# Mutating an antibody Fv against a Granulosicoccus DUF952 domain-containing protein

The target is a DUF952 domain-containing protein from Granulosicoccus, with this sequence: MSEIARIFHIAQSADILPLDQGKDYRCASLDTEGFIHCCDQRQLSGVVSRYYNENDAVQLMIIEVDKIEAPLILENTVGGAELFPHIYGPINASCIIDVVPFGIHSDERMGLFE

The starting Fv, numbered sequentially along each chain, is: VH: QVQLLQSGAELVRPGASVTLSCKASGYDFAKSWSHWVKQTPVRGLDWIGAFHPKSEATASNQKVKGRAILTADKSSSTAYMELRSLTSEDSAVYYCTRLGRDPEKRVWGTGTTVTVSS VL: DVLMTQTPLSLPVSLGGQASISCRSSQSLLDYEGDNALEWYLQKPGQSPKLLIYKASDRFSGVPDRFSGSGSGTDFTLKISRVETEDLGVYYCFQNLHVPFTFGGGTKLEIK

Co-folded model of the target and the binder:
Amino acid sequence: MSEIARIFHIAQSADILPLDQGKDYRCASLDTEGFIHCCDQRQLSGVVSRYYNENDAVQLMIIEVDKIEAPLILENTVGGAELFPHIYGPINASCIIDVVPFGIHSDERMGLFE
Amino acid sequence: QVQLLQSGAELVRPGASVTLSCKASGYDFAKSWSHWVKQTPVRGLDWIGAFHPKSEATASNQKVKGRAILTADKSSSTAYMELRSLTSEDSAVYYCTRLGRDPEKRVWGTGTTVTVSS
Amino acid sequence: DVLMTQTPLSLPVSLGGQASISCRSSQSLLDYEGDNALEWYLQKPGQSPKLLIYKASDRFSGVPDRFSGSGSGTDFTLKISRVETEDLGVYYCFQNLHVPFTFGGGTKLEIK
């Protein structure tokens, strides 16, 4: 039996800073949609392709599924067939394994995608 | 011992750029946010922004958007702030500081005076 | 941006007297866990700011109990009983909930 051990979230830098102040992670989608958008490892390259043209201050948050405190639901809310993990609440700091650069500078991409 | 040692005073002309440095010791610099704070007699303390070396995450005050570039060198445990297109409004003392959630781990640098004069 | 309004700007006191400093924020500083993200700093002449109070009312290590913070949401107060010469300087409130983080304008405590 395979178990997804890790999921990923593309985060804005300003939303990450409150973690340093002891706050759980929140972003705008929690207010506008009620959940935080994530993906698994297999979905990551497709998500990266969609976000790479943003050329903004974003980071990749690596999340340990077993330690997530908010409800995690695998679903599709945009009308497609592919199911994506959604976290229905703030992301507790204790489940965040790492936050790494999500490079717009293609030569500086971490080996995370390849 | 935990400390932040800042570079010396800067005298610069309007329109130029300056880079301030802040060398950290005594803690895990790469995994800590480095914050920058401006101080003038008129406005007091103004938070400029923060940078996290490992994640390269950055956040800044919109008042300095595009003019303040925050970076770090993990190998030397040194935070940098470059201020571009300087005006007399940028004359101030600039502090670097660690402002993490554990109040026992907070520390302030010694401050760097920047004077912008023609 | 969250505006932090401190009053008074200057506060002369007698040694041994009491001082009270107000800080009002333009937005609530109460987080979703019920903690107030409000801090008080003292900056003495020629020195860097020093933390006095965090979470609105918790004294930092080594801060005398004559310093007390109170308030919640948008209205906060720092009180100093039995003012001593070492208490002189500029006091700032600071919020660390909303990015960008912001300071109050400062209150200068001085001897009459």
């Amino acid at each position: 039996m395979s178990e997804i051990a890790r999921i990923f979230h593309i985060a804005q830098s300003a939303d990450i800073l409150p973690l340093d102040q002891g706050k759980d992670y929140r972003c705008a989608s929690l207010d506008t949609e009620g959940f935080i958008h994530c993906c698994d490892q297999r979905q990551l390259s497709g998500v990266v392709s969609r976000y790479y043209n943003e050329n903004d201050a974003v980071q990749l948050m690596i999340i340990e599924v077993d330690k997530i405190e908010a409800p995690l639901i695998l679903e599709n809310t945009v009308g497609g067939a592919e199911l994506f993990p959604h976290i229905y609440g703030p992301i507790n700091a204790s489940c965040i394994i790492d936050v790494v650069p999500f490079g717009i500078h293609s030569d500086e991409r971490m080996g995370l995608f390849e | 011992q935990v400390q932040l040692l800042q570079s010396g005073a800067e005298l610069v002309r309007p329109g130029a750029s300056v880079t301030l440095s802040c060398k950290a010791s005594g803690y895990d610099f790469a995994k800590s946010w480095s914050h920058w704070v401006k101080q003038t007699p008129v406005r007091g303390l103004d938070w400029i922004g923060a940078f996290h070396p490992k994640s390269e995450a950055t956040a800044s005050n919109q008042k300095v958007k595009g003019r303040a570039i925050l970076t770090a060198d993990k190998s030397s445990s040194t935070a940098y702030m470059e201020l571009r297109s300087l005006t007399s409004e940028d004359s101030a003392v600039y502090y670097c500081t660690r402002l993490g959630r554990d109040p026992e781990k907070r520390v302030w640098g010694t401050g760097t005076t920047v004077t912008v004069s023609s | 941006d969250v505006l932090m309004t401190q009053t008074p700007l200057s506060l002369p006191v007698s040694l041994g007297g009491q001082a009270s400093i107000s800080c009002r924020s333009s937005q609530s500083l109460l987080d979703y866990e019920g903690d107030n993200a409000l801090e008080w700093y003292l900056q003495k002449p020629g020195q860097s700011p020093k933390l006095l109070i965090y979470k609105a009312s918790d004294r930092f290590s080594g801060v005398p109990d004559r310093f007390s913070g109170s308030g919640s949401g948008t209205d906060f107060t720092l009180k100093i009983s039995r003012v001593e010469t070492e208490d002189l300087g500029v006091y700032y409130c600071f919020q660390n909930l909303h990015v960008p983080f912001t300071f109050g304008g400062g209150t200068k405590l001085e001897i009459k």

All structures and binding outcomes here are computed predictions, and none has been tested by experiment.

## VH Ala57Leu

VH Ala57, in CDR-H2, rests against the target's helical Ser13 and against Gln59 on a strand. Changing it to leucine greatly decreases the predicted affinity.

The model no longer places the Fv with confidence, so there are no new contacts to read. Probably the space between those target residues accommodates a methyl group but little more.

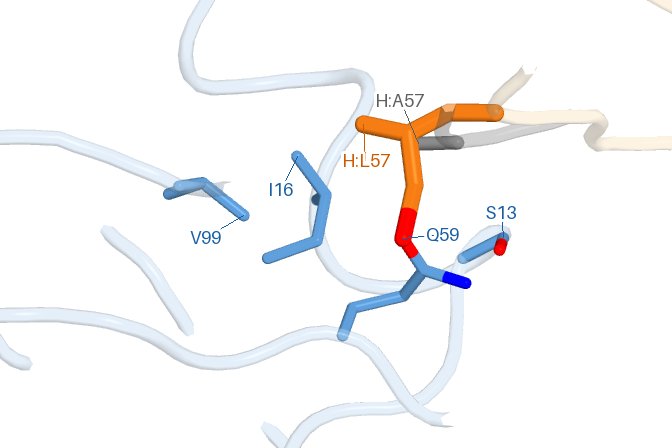
VH Ala57Leu beside target Ser13, Ile16, Gln59 and Val99, with the old side chain gray, the new one orange and the target's residues blue. Here and below, any dashes link polar atoms that lie close in one sampled model; only those that persist from model to model count as bonds in the text.

## VL Phe101Glu

VL Phe101, in CDR-L3, lies against Leu17 and Gln21 of the same target helix. In the prediction, glutamate here seems to hurt binding badly.

No reliable complex emerges. The likely cost is both the loss of an aromatic surface and the burial of a carboxylate beside a leucine, which offers nothing to offset the charge.

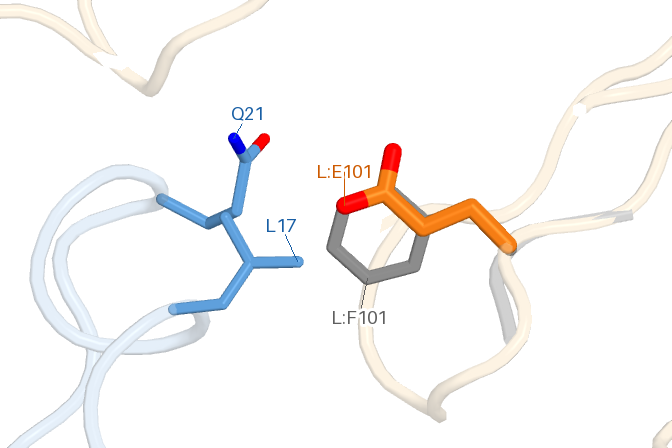
VL Phe101Glu, laid onto the earlier design's pose, with target Leu17 and Gln21.

## VH Gly100Ala

VH Gly100, in CDR-H3, only grazes target Asp20 and Gln21. Predicted binding after Gly100Ala is much weaker.

The docking becomes uncertain, and such faint contacts do not explain why. The flanking VH residues both hydrogen-bond to the target through backbone, so the loop may need a conformation or a close approach that glycine allows.

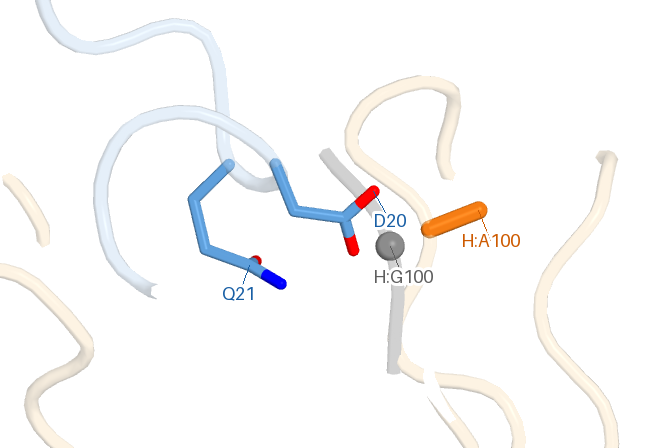
VH Gly100Ala with target Asp20 and Gln21.

## VH Arg106Asn

VH Arg106, further along CDR-H3, makes marginal contact with target Gln21. Following Arg106Asn, the Fv is predicted to bind far more weakly.

This candidate has no trustworthy binding mode. The arginine may support the loop or contribute useful charge, but the contacts leave the cause open.

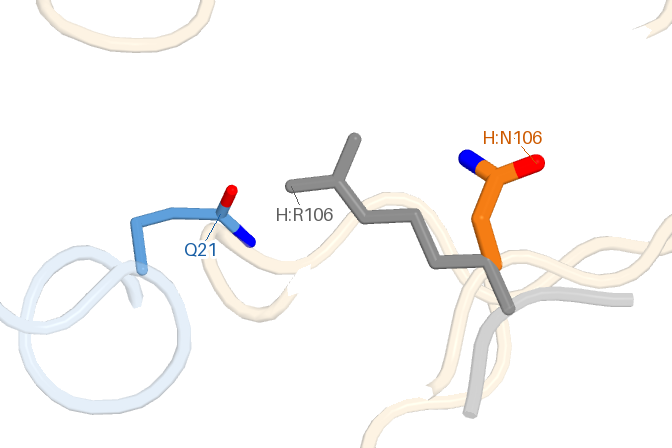
VH Arg106Asn, laid onto the earlier design's pose, with target Gln21.

## VL Tyr32Phe

VL Tyr32, in CDR-L1, leans on Arg26 in a target loop. Compared with the parent sequence, still the starting Fv, phenylalanine gives looser predicted binding.

The model cannot settle on a placement. Since only the hydroxyl has gone, I infer that a polar group matters near this arginine, although the tyrosine shows no hydrogen bond to it.

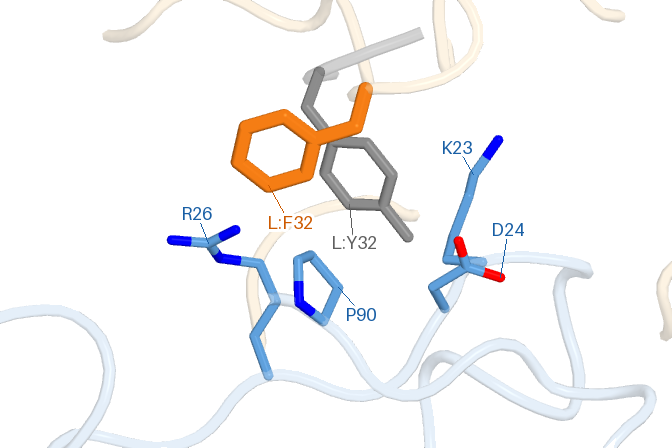
VL Tyr32Phe with target Lys23, Asp24, Arg26 and Pro90.

## VL Tyr32Asp

This candidate replaces the same tyrosine, and its ring contact with target Arg26, with a short acidic side chain. The change increases the predicted affinity, and it becomes part of the parent sequence.

VL Asp32 forms a salt bridge with Arg26. It also sits near the like charge of target Asp24, but the ion pair apparently outweighs that repulsion. Taken with phenylalanine, this suggests that the position rewards polar complementarity more than aromatic packing.

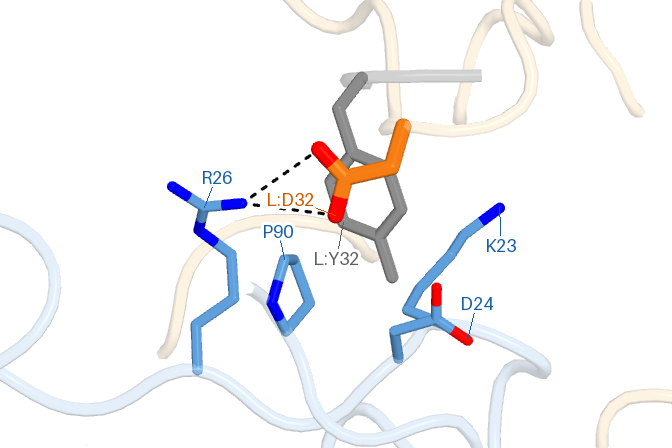
VL Tyr32Asp with target Lys23, Asp24, Arg26 and Pro90.

## VH Arg106Asn

The same CDR-H3 mutation now comes on the parent carrying VL Asp32, where VH Arg106 still just brushes target Gln21. It seems to hurt predicted binding severely.

Once more the complex is poorly defined. The salt bridge in CDR-L1 does not compensate for whatever the arginine provides, and that role remains unexplained by its target contacts.

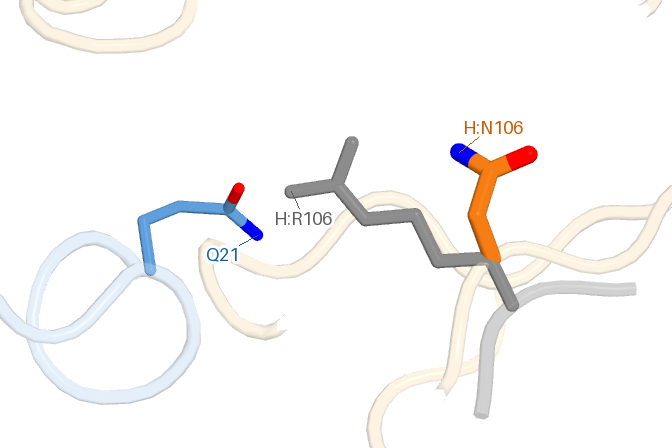
VH Arg106Asn, laid onto the earlier design's pose, beside target Gln21.

## VH Ala50Ile

VH Ala50, in CDR-H2, touches target Leu17, as do VH Trp33, His35 and Trp47. Computed binding after Ala50Ile is much weaker.

The Fv loses its well-defined position. Isoleucine is chemically a reasonable partner for leucine, but in such crowded surroundings its branched side chain probably takes up room that Leu17 needs.

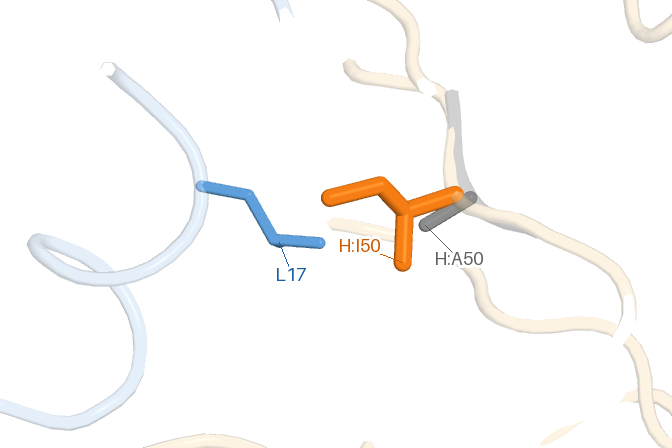
VH Ala50Ile, laid onto the earlier design's pose, with target Leu17.

## VL Asp32Trp

VL Asp32 pairs with target Arg26 while lying close to target Asp24. With tryptophan in its place, the Fv is predicted to bind far more weakly.

No dependable structure of the complex results. An indole can stack on arginine, but here it removes the salt bridge and adds considerable bulk. Across the residues tried, a small acid does best, and tyrosine's hydroxyl may be a partial substitute that the other rings lack.

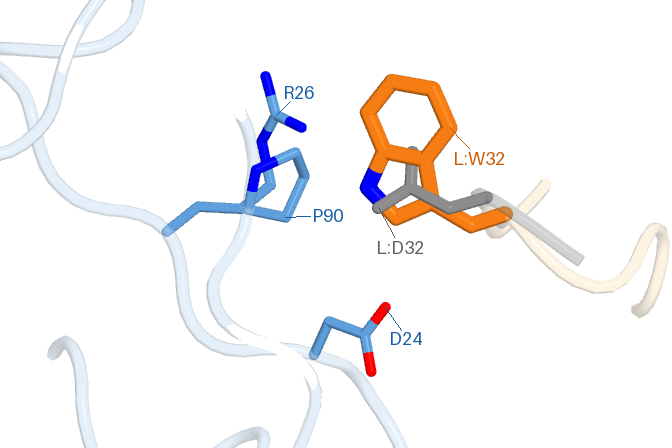
VL Asp32Trp with target Asp24, Arg26 and Pro90.

## VL Val99Ala

In the current parent sequence, VL Val99 of CDR-L3 contacts Pro18 on the target helix. Against that parent, alanine gives looser predicted binding.

Ala99 keeps no consistent contact with the target, and VH Ala50 also loses touch with target Leu17. The valine may therefore help seat the helix between the two variable domains, as well as supplying nonpolar surface of its own.

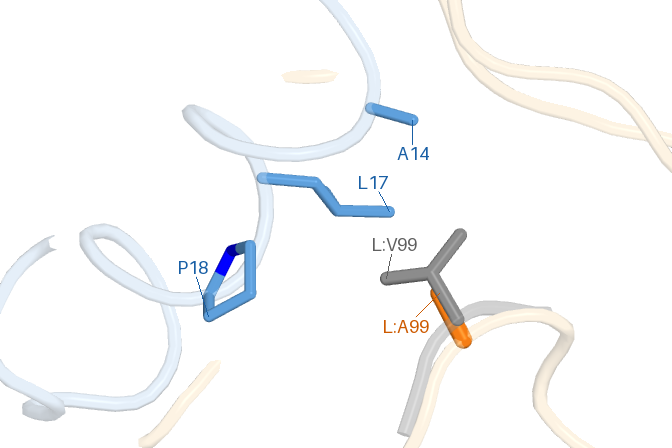
VL Val99Ala with target Ala14, Leu17 and Pro18.

## VH Leu99His

VH Leu99, in CDR-H3, makes a backbone hydrogen bond to target Gln21. Changing it to histidine increases the predicted affinity, and the mutation joins VL Asp32 in the parent sequence.

His99 keeps the backbone bond and adds a further hydrogen bond to Gln21. The gain plausibly comes from the imidazole, which can donate or accept a hydrogen bond where a leucine side chain can do neither.

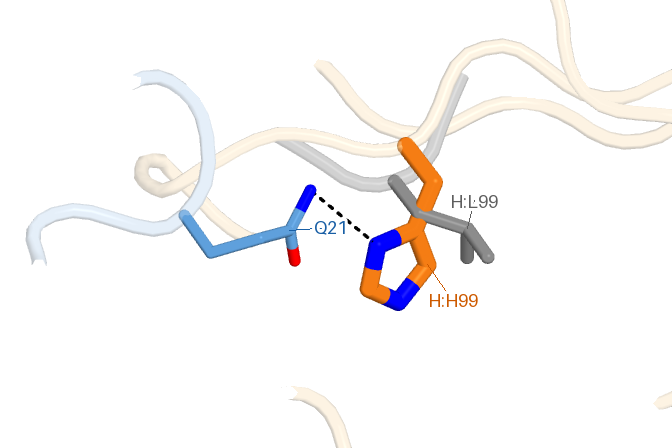
VH Leu99His with target Gln21.

## VL Leu97Ile

VL Leu97, in CDR-L3, lies against Lys23 in the target loop. Isoleucine seems to make little difference to predicted binding, so the parent keeps leucine.

Ile97 makes the same contact. Presumably either isomer can cover the aliphatic part of the lysine, and the position of the branch is unimportant.

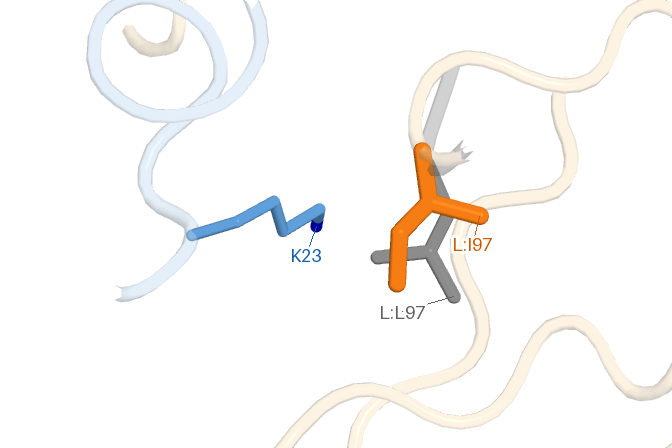
VL Leu97Ile with target Lys23.

## VL Glu33His

VL Glu33, in CDR-L1, holds its negative charge close to that of target Asp24. Predicted binding after Glu33His is stronger, and this mutation is carried forward too.

His33 both hydrogen-bonds to Asp24 and packs against it, while neighboring VL Asp32 gains contact with target Pro90. Exchanging a repulsive pair for a complementary one is the likely benefit, though this candidate cannot separate relief of the repulsion from the value of the new contacts.

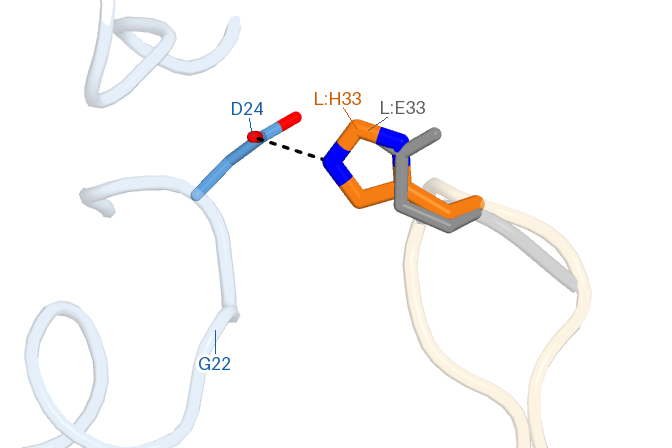
VL Glu33His with target Gly22 and Asp24.

## VH Arg101Lys

VH Arg101, in CDR-H3, forms a backbone-to-backbone hydrogen bond with target Asp20 and lies along target Gln21 and Gly22. Following Arg101Lys, the Fv is predicted to bind about as strongly as before, and arginine stays.

Lys101 preserves these interactions. The hydrogen bond needs no particular side chain, and either long basic residue appears able to supply the packing.

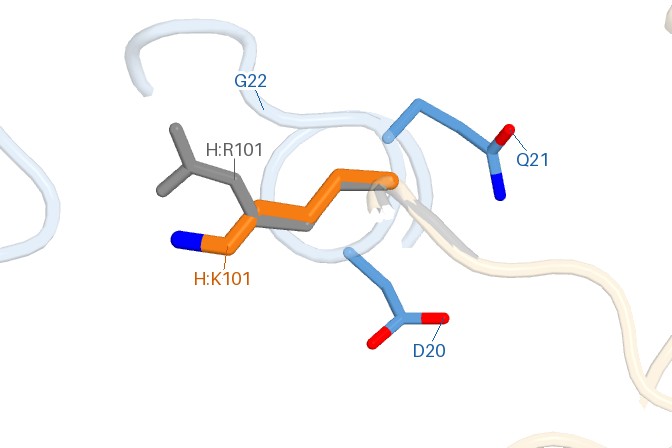
VH Arg101Lys with target Asp20, Gln21 and Gly22.

## The resulting Fv and what the target favors

The best design carries VH Leu99His + VL Tyr32Asp + VL Glu33His. It has a confidently modelled interface and far better predicted binding than the start.

Its sequence is: VH: QVQLLQSGAELVRPGASVTLSCKASGYDFAKSWSHWVKQTPVRGLDWIGAFHPKSEATASNQKVKGRAILTADKSSSTAYMELRSLTSEDSAVYYCTRHGRDPEKRVWGTGTTVTVSS VL: DVLMTQTPLSLPVSLGGQASISCRSSQSLLDDHGDNALEWYLQKPGQSPKLLIYKASDRFSGVPDRFSGSGSGTDFTLKISRVETEDLGVYYCFQNLHVPFTFGGGTKLEIK

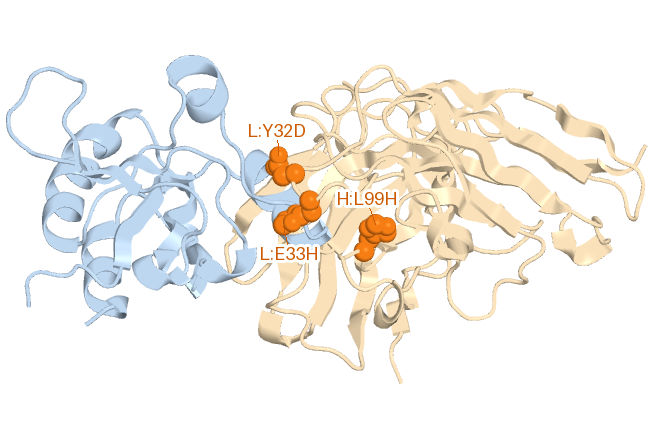
The whole final complex, with the target pale blue, the Fv pale orange and the side chains that differ from the start as orange spheres.

The predictions favor a snug, largely nonpolar seat for the target helix. Target Leu17 is surrounded by VH Trp33, His35, Trp47 and Ala50 together with VL Val99 and Phe101. Keep alanine at VH 50 and 57, glycine at VH 100, valine's bulk at VL 99 and the ring at VL 101. CDR-H2 also reaches the target strands, including a salt bridge from VH Lys54 to target Asp98 that no candidate tests.

At the end of the helix and in the following loop, the predictions favor matched polar partners. Target Gln21 takes hydrogen bonds from VH His99 and VL Asn96. Target Lys23 and Arg26 pair with the acids VL Asp31 and Asp32, whereas target Asp24 suits histidine at VL 33. The conservative exchanges at VL 97 and VH 101 are tolerated without gain.

The changes to avoid, by these models, are added bulk at the small residues lining the helix, an acid at VL 101 or VL 33, and phenylalanine or tryptophan at VL 32. VH Arg106 is also worth keeping, even though it hardly meets the target.